# Mutating an antibody Fv against a DUF1922 protein

The target is a DUF1922 domain-containing protein from Candidatus Bathyarchaeota archaeon: MGSTLIIACTRCGGLFLAADGQKTRTCPYCSTRVDVRKAKQVASAKSAFEASEILRDIKSKKGFSRE

The starting Fv, numbered sequentially along its heavy (H:) and light (L:) chains: VH: QVQLPESGPRLVKPSETLSLTCSVSGESISNDKYDWTWIRQHPGKGLEWIGNIFQEGFSAYSPSLKTRLTISIDTSKNQFYLRLNSATAADTAVYYCARIRVLRSRRRRAGSILDVWGQGTTVTVSS VL: DIVMTQSPLSLPVTPGEPASISCRSSQSLLSSNGNSLLDWYLQKPGQSPQLLIYLASKRFSGVPDRFSGSGSGTYFTLKISRVEAEDVGVYYCMQNKELPLTFGQGTKVEIK

The two are predicted to dock like this:
């Protein structure tokens, strides 16, 4: 089972996905190497399928534009 | 009219890295209606899922390949990539890229269908 | 992982006759919406796979209505009401409920 986390970058606060058990991931927004265990976990889902939709929904409610 | 040609070396030596490119034409790779995937097919065998790449570049991998596998995206080139390290003869296959159309109902995923496929590229791992 | 099992693995057919392929999943493919996340793909000789049926029963754009899908949960059927020569190839079911995405072994349909 591949749980997927939605975390906030420890430097810029940007929200992105990380695999459960993953130790680090580079923030796609500011390029900071983020320690996944230390980052604020905003949400989680049982799979990347659902986590991606949760993240998209969060960004949509805040009025973010992908354009 | 969307097309997904795969490209890369057709012959890879054992222990080297298998690297492929999927070039997306007719649609933006950044469109949030879609995710992107790699599928392979060993000679005379069925289809095997390799991995997905999602928005902002997050990738999910087949457990059997995870330790050797990287899938990445370059939105400025409208391309996504497959890198499989430490290739062996067991990696000989036809490799397909495909588009995943995400079906949605009430802002929830209602399915993920592979609605556009590349033509496939054969990669042989041999001395 | 969800294991997908197809039957039969080889299906010789006479043109004009019906054909039926079954697919069983090791776990329920029902989503919270009540849909089953089961697709059917056809790989014609020398070609890439193409989508035929999604959500167990919905025909993809451009697919002839002689193709139909049915079933729910763990057992699914693809039917071809009248097989044509162009229908030969390998048929795969695939589940997209969870990762890893998993395919059935394939059913080779050929003219006998």

Every structure and every verdict on binding here comes from prediction, not measurement.

## Step 1: H:Phe58Lys

Q: I'm tempted to drop H:Phe58Lys from the panel. Would that mean missing a better binder?

A: No, drop it; predicted binding declines sharply. In CDR-H2, H:Phe58 rests against target Thr4, Leu17, Ala18, Ala19, Arg25 and Ala48. With lysine, the complex has no reliable predicted arrangement. A flexible, charged side chain probably cannot replace a flat ring on this largely nonpolar patch.

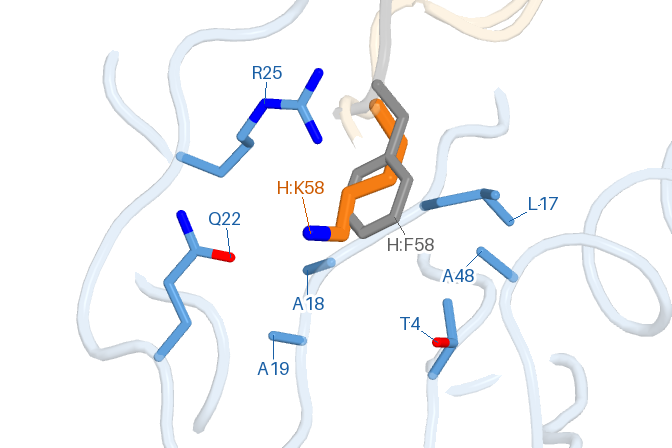
H:Phe58Lys, with the old side chain gray, the new one orange, and target residues including Leu17, Arg25 and Ala48 blue. These views use one predicted model apiece and draw its polar contacts as dashes; the discussion ignores those that don't recur across predictions.

## Step 2: H:Gln55Leu + L:Asn33Ser

Q: Is H:Gln55Leu + L:Asn33Ser an improvement over the starting design?

A: Yes, a predicted improvement, and it becomes the working design. H:Gln55 lies against target Arg56, while leucine also reaches target Leu55 on the same helix. Elsewhere, H:Arg107 gains contact with target Asp57. Neither side chain at L:33 touches the target consistently, so added nonpolar packing is the likelier cause, though the mutations are not tested separately.

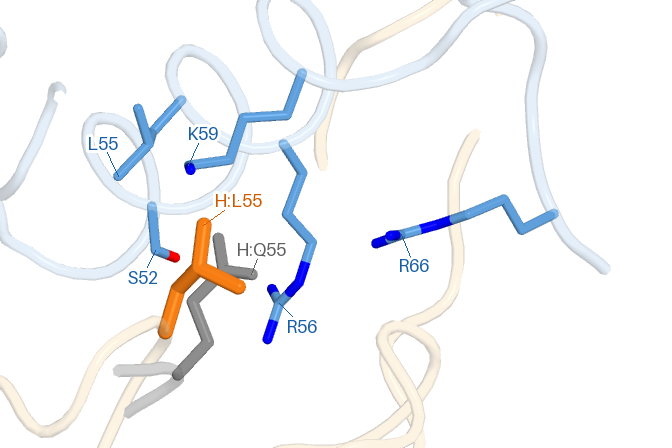
H:Gln55Leu near target Ser52, Leu55, Arg56 and Lys59.

## Step 3: H:Asp35Leu + H:Phe54Leu

Q: Is the binder worse after H:Asp35Leu + H:Phe54Leu?

A: Yes, it is predicted to bind far worse, and the pair is discarded. Beforehand, H:Asp35 in CDR-H1 forms a salt bridge with target Arg56, despite sitting near the negative target Glu53, and H:Phe54 covers target Ala48, Phe49 and Ser52. The variant cannot be placed reliably on the target. Losing the charge, the ring or both could be responsible.

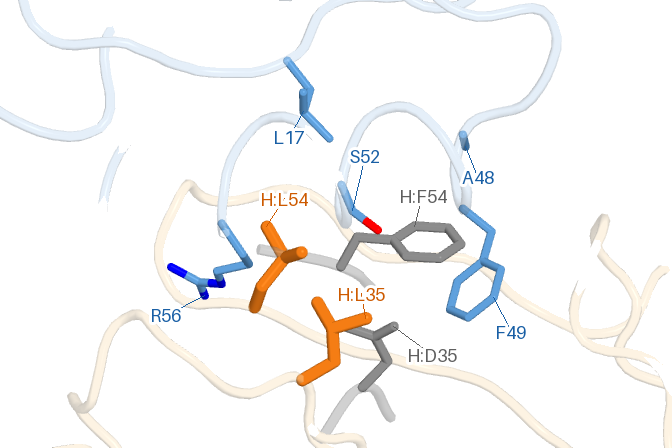
H:Asp35Leu + H:Phe54Leu with target Ala48, Phe49, Ser52 and Arg56.

## Step 4: H:Tyr34Phe

Q: Is the H:Tyr34Phe variant a stronger binder?

A: No, it is expected to bind about as well, so tyrosine stays. Either ring only grazes target Arg56, suggesting that the hydroxyl matters little. H:Arg109 loses a salt bridge to target Glu50, but H:Asp35 no longer lies close to the like charge of target Glu53, and these shifts may cancel.

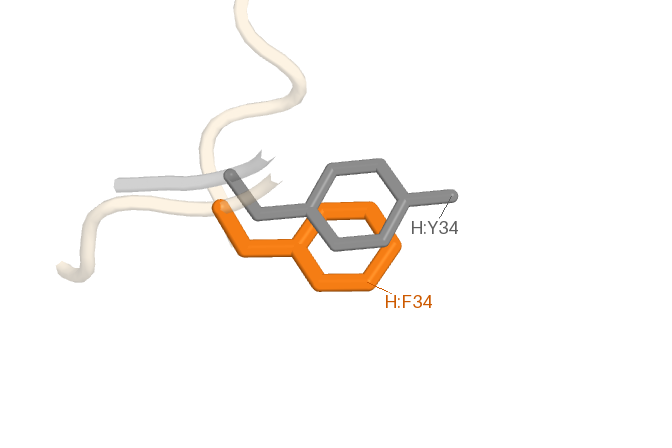
H:Tyr34Phe, with no target residue near enough to draw.

## Step 5: H:Lys33Arg + H:Ser59Ala + L:Leu37Ser + L:Lys97Leu

Q: Suppose I drop H:Lys33Arg + H:Ser59Ala + L:Leu37Ser + L:Lys97Leu. Do I miss a better binder?

A: Yes, keep all four; modelled binding improves. H:Arg33 brushes target Arg56, where lysine has no lasting contact. Before and after, L:97 skims target Phe49, while H:59 and L:37 lack a steady target partner. A salt bridge to target Asp57 passes from H:Arg107 to H:Arg104. These small shifts do not clearly explain the gain or single out a mutation.

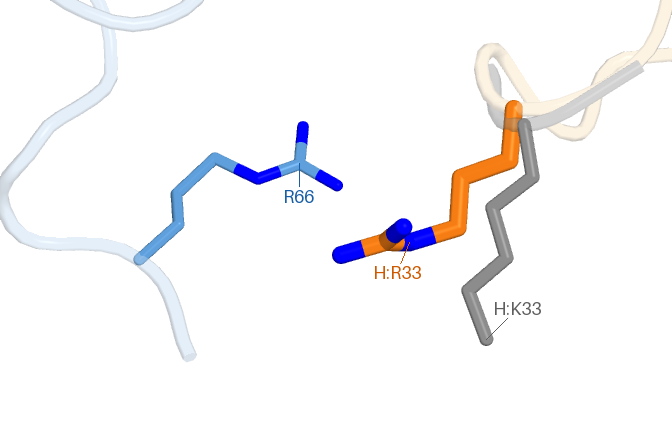
H:Lys33Arg with target Arg66.

## Step 6: H:Ala60Gly + L:Leu99Tyr

Q: Does H:Ala60Gly + L:Leu99Tyr improve on the working design?

A: No, the prediction is a long way backward, and neither is kept. In CDR-L3, L:Leu99 contacts target Met1 and Phe49, whereas tyrosine holds only Phe49. Glycine loses the faint touch that H:Ala60 makes with Met1. H:Pro63 leaves Met1 too, and H:Phe58 and H:Glu56 lose packing on target Arg25 and Pro28, respectively. A loosened nonpolar cradle around the methionine may contribute.

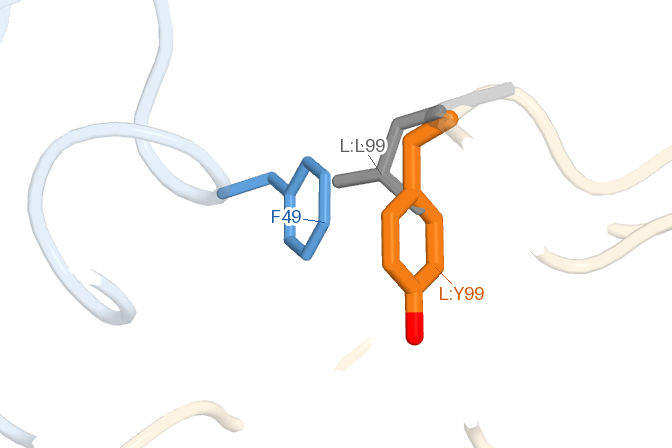
L:Leu99Tyr beside target Phe49, with the old binder laid onto the new pose.

## Step 7: H:Phe54Leu + H:Gly57Trp

Q: Does H:Phe54Leu + H:Gly57Trp leave us with a worse binder?

A: Yes, computed binding is much worse, so we keep neither. Leucine retains target Ala48 and Phe49 but loses Ser52. For all its bulk, tryptophan only skims target Arg25 and Pro28, while neighbouring H:Glu56 stops packing against target Pro28 and Lys59. The loop may need the ring at H:54, glycine's backbone freedom, or both.

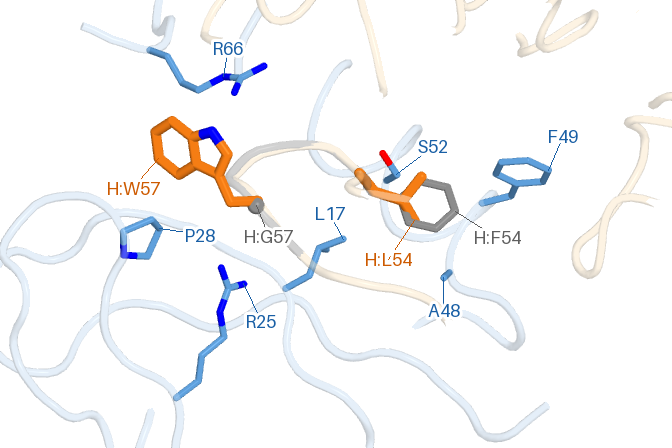
H:Phe54Leu + H:Gly57Trp with target Arg25, Pro28, Phe49 and Ser52.

## Step 8: H:Phe54Leu + H:Leu55Gln + H:Glu56Gly + H:Ser112Leu

Q: Is H:Phe54Leu + H:Leu55Gln + H:Glu56Gly + H:Ser112Leu a stronger binder?

A: No, it is predicted to be far weaker and is set aside. H:Glu56 makes a backbone hydrogen bond to target Arg25, contacts Pro28 and Tyr29, and forms a salt bridge with Lys59; glycine leaves only glancing contacts. H:Leu54 loses target Phe49, which H:112 touches as either serine or leucine. H:Gln55 adds hydrogen bonds to target Ser52 and Lys59, but these apparently cannot offset the losses.

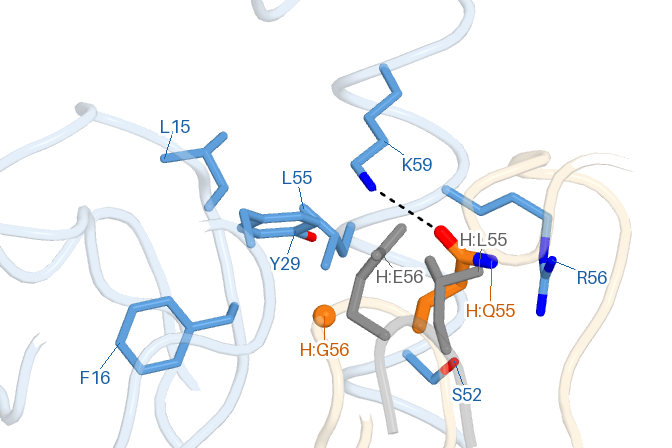
H:Leu55Gln + H:Glu56Gly with target Tyr29, Ser52, Arg56 and Lys59.

## Step 9: H:Phe54Trp

Q: I'm inclined to drop H:Phe54Trp. Would I be passing up a better binder?

A: No, drop it; predicted binding declines. Tryptophan keeps the contacts with target Ala48, Phe49 and Ser52 and adds a hydrogen bond to Ser52. However, target Arg56 loses its backbone hydrogen bond with H:Asp32 and its salt bridge with H:Asp35, while gaining contact with H:Arg104. The larger ring seems to disturb the polar network next door.

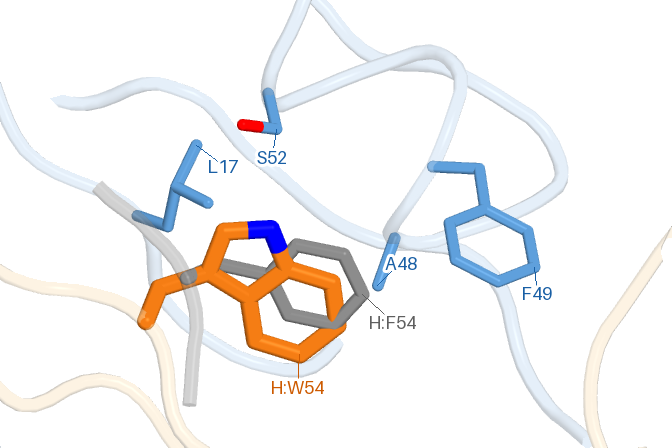
H:Phe54Trp with target Leu17, Ala48, Phe49 and Ser52.

## Step 10: H:Val102Ile + H:Ser112Leu

Q: Is H:Val102Ile + H:Ser112Leu an improvement over the working design?

A: No, it is a large predicted setback, and we discard it. In CDR-H3, isoleucine adds target Phe49 to valine's contact with Glu53, and H:112 stays against Phe49. H:Tyr34 gains a backbone hydrogen bond to target Arg56, but H:Glu56 and H:Phe58 lose packing on target Lys59 and Ala48, respectively. Extra bulk here may unseat CDR-H2.

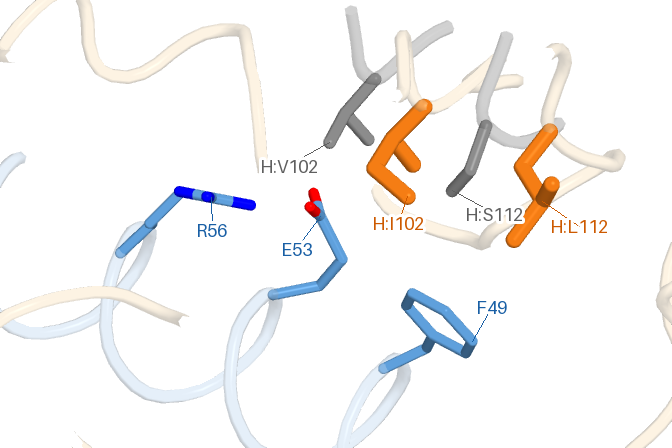
H:Val102Ile + H:Ser112Leu with target Phe49, Glu53 and Arg56.

## Step 11: H:Phe58Met

Q: Is the binder worse after H:Phe58Met?

A: Yes, far worse by prediction, so phenylalanine stays. The ring's seat against target Thr4, Leu17, Ala18, Ala19, Arg25 and Ala48 gives way to an uncertain binding mode. Since nonpolar methionine fails as lysine does, charge is unlikely to be the whole story. The patch probably wants a broad, rigid ring.

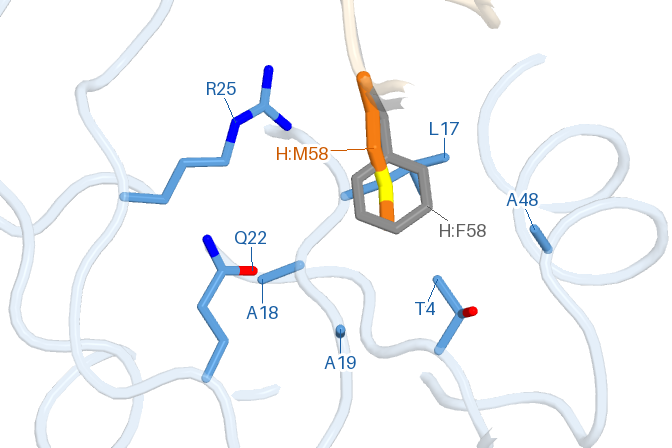
H:Phe58Met with target Thr4, Leu17, Ala19 and Arg25.

## Step 12: H:Ala60Val

Q: Is the H:Ala60Val variant a stronger binder?

A: Yes, it is modelled as stronger and becomes the working design. Alanine at this CDR-H2 position hardly reaches target Met1 and Ala48, while valine settles against Met1. Its two extra methyl groups plausibly fill a nonpolar gap. That fits the decline with glycine in step 6, although a second mutation clouds that comparison.

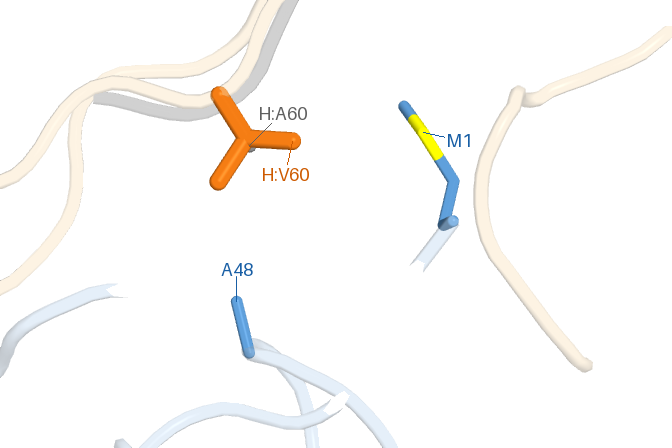
H:Ala60Val with target Met1 and Ala48.

## Step 13: H:Arg109Tyr

Q: If I cut H:Arg109Tyr from the panel, do I miss a better binder?

A: No, cut it; computed binding falls. H:Arg109 in CDR-H3 lies against target Phe49 and Glu53 and forms a salt bridge with Glu50. Tyrosine touches all three but carries no charge, which likely matters on this acidic stretch of helix.

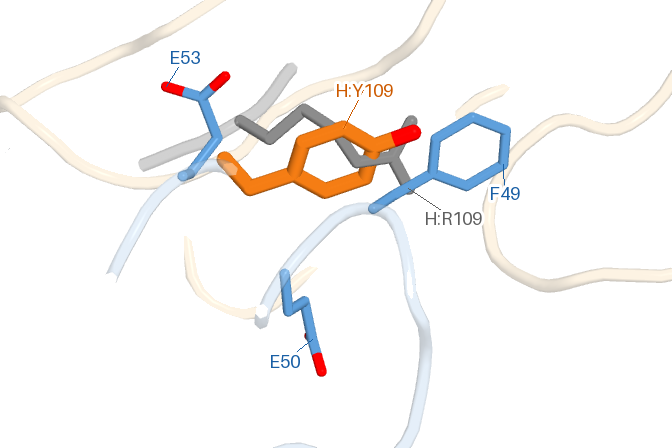
H:Arg109Tyr with target Phe49, Glu50 and Glu53.

## Step 14: H:Asp35Tyr + H:Gly57Ala + H:Arg109Ser + H:Ser112Ala

Q: Does H:Asp35Tyr + H:Gly57Ala + H:Arg109Ser + H:Ser112Ala improve on the working design?

A: No, predicted binding drops steeply, and none is kept. H:Tyr35 trades the salt bridge with target Arg56 for packing on Ser52 and Glu53 and a hydrogen bond to Glu53. H:Ser109 loses the bridge to target Glu50. The alanines preserve their positions' contacts. Losing the charge pairs may outweigh new packing by H:Ile100 and H:Val102 on target Phe49, but no mutation is isolated.

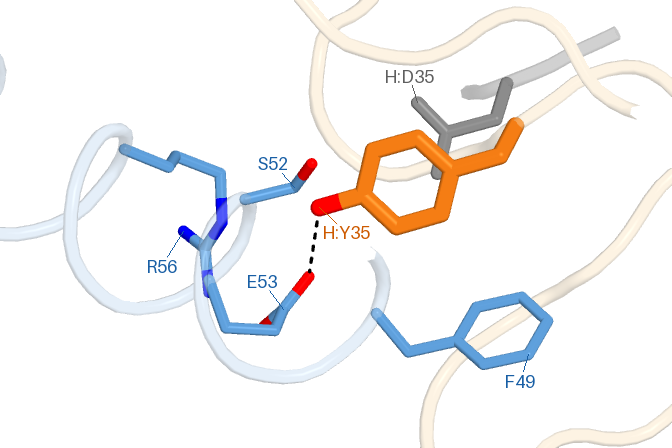
H:Asp35Tyr with target Phe49, Ser52, Glu53 and Arg56.

## Step 15: H:Phe54Tyr + H:Leu55Gln + H:Glu56Gly + L:Leu99Ile

Q: Is the binder worse after H:Phe54Tyr + H:Leu55Gln + H:Glu56Gly + L:Leu99Ile?

A: Yes, it is expected to bind far worse, so the working design stands. Tyrosine keeps phenylalanine's contacts, but H:Gln55 loses target Leu55 and only grazes Arg56 and Lys59. H:Gly56 retains the backbone bond to target Arg25 without glutamate's packing or salt bridge. L:Ile99 lets go of target Met1 and Phe49. These losses probably add up.

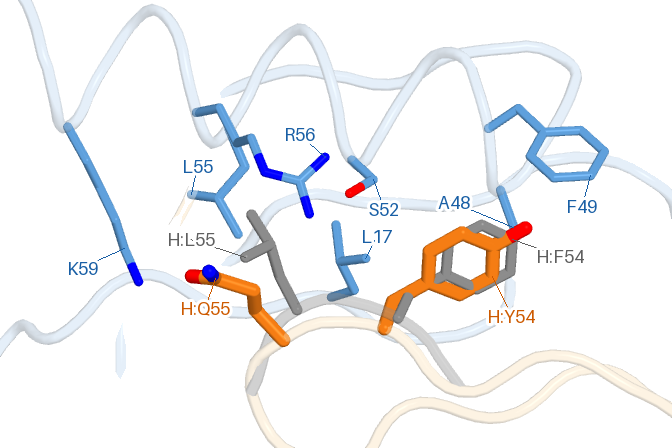
H:Phe54Tyr + H:Leu55Gln with target Phe49, Ser52, Leu55 and Arg56.

## The final design

The best design comes from step 12 and is predicted to bind far better than the start. It carries H:Lys33Arg + H:Gln55Leu + H:Ser59Ala + H:Ala60Val + L:Asn33Ser + L:Leu37Ser + L:Lys97Leu.

Its sequence: VH: QVQLPESGPRLVKPSETLSLTCSVSGESISNDRYDWTWIRQHPGKGLEWIGNIFLEGFAVYSPSLKTRLTISIDTSKNQFYLRLNSATAADTAVYYCARIRVLRSRRRRAGSILDVWGQGTTVTVSS VL: DIVMTQSPLSLPVTPGEPASISCRSSQSLLSSSGNSSLDWYLQKPGQSPQLLIYLASKRFSGVPDRFSGSGSGTYFTLKISRVEAEDVGVYYCMQNLELPLTFGQGTKVEIK

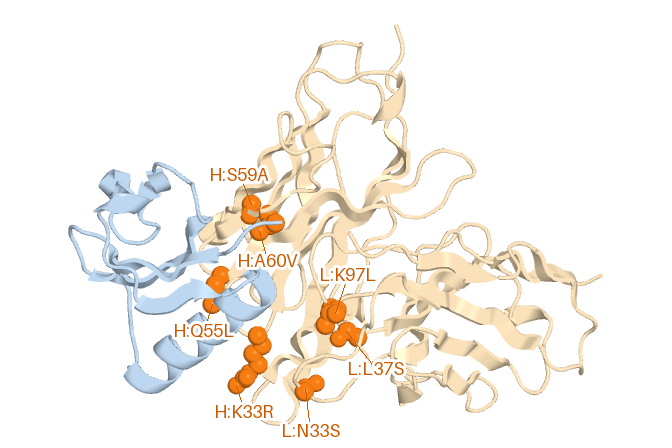
The final complex, with the target pale blue, the binder pale orange and the changed side chains as orange spheres.

## What this target wants

Judged by single mutations, the predictions favor phenylalanine at H:58 on the target's strands, phenylalanine at H:54 against its helix, valine at H:60 against target Met1, and arginine at H:109 opposite target Glu50.

Less directly, combined mutations favor leucines at H:55 and L:99 for nonpolar packing, and acidic H:Asp35 and H:Glu56 to pair with target Arg56 and Lys59.

The predictions argue against flexible chains at H:58, a larger ring at H:54, enlarging H:102 and H:112 together, and giving up salt bridges for extra packing or hydrogen bonds.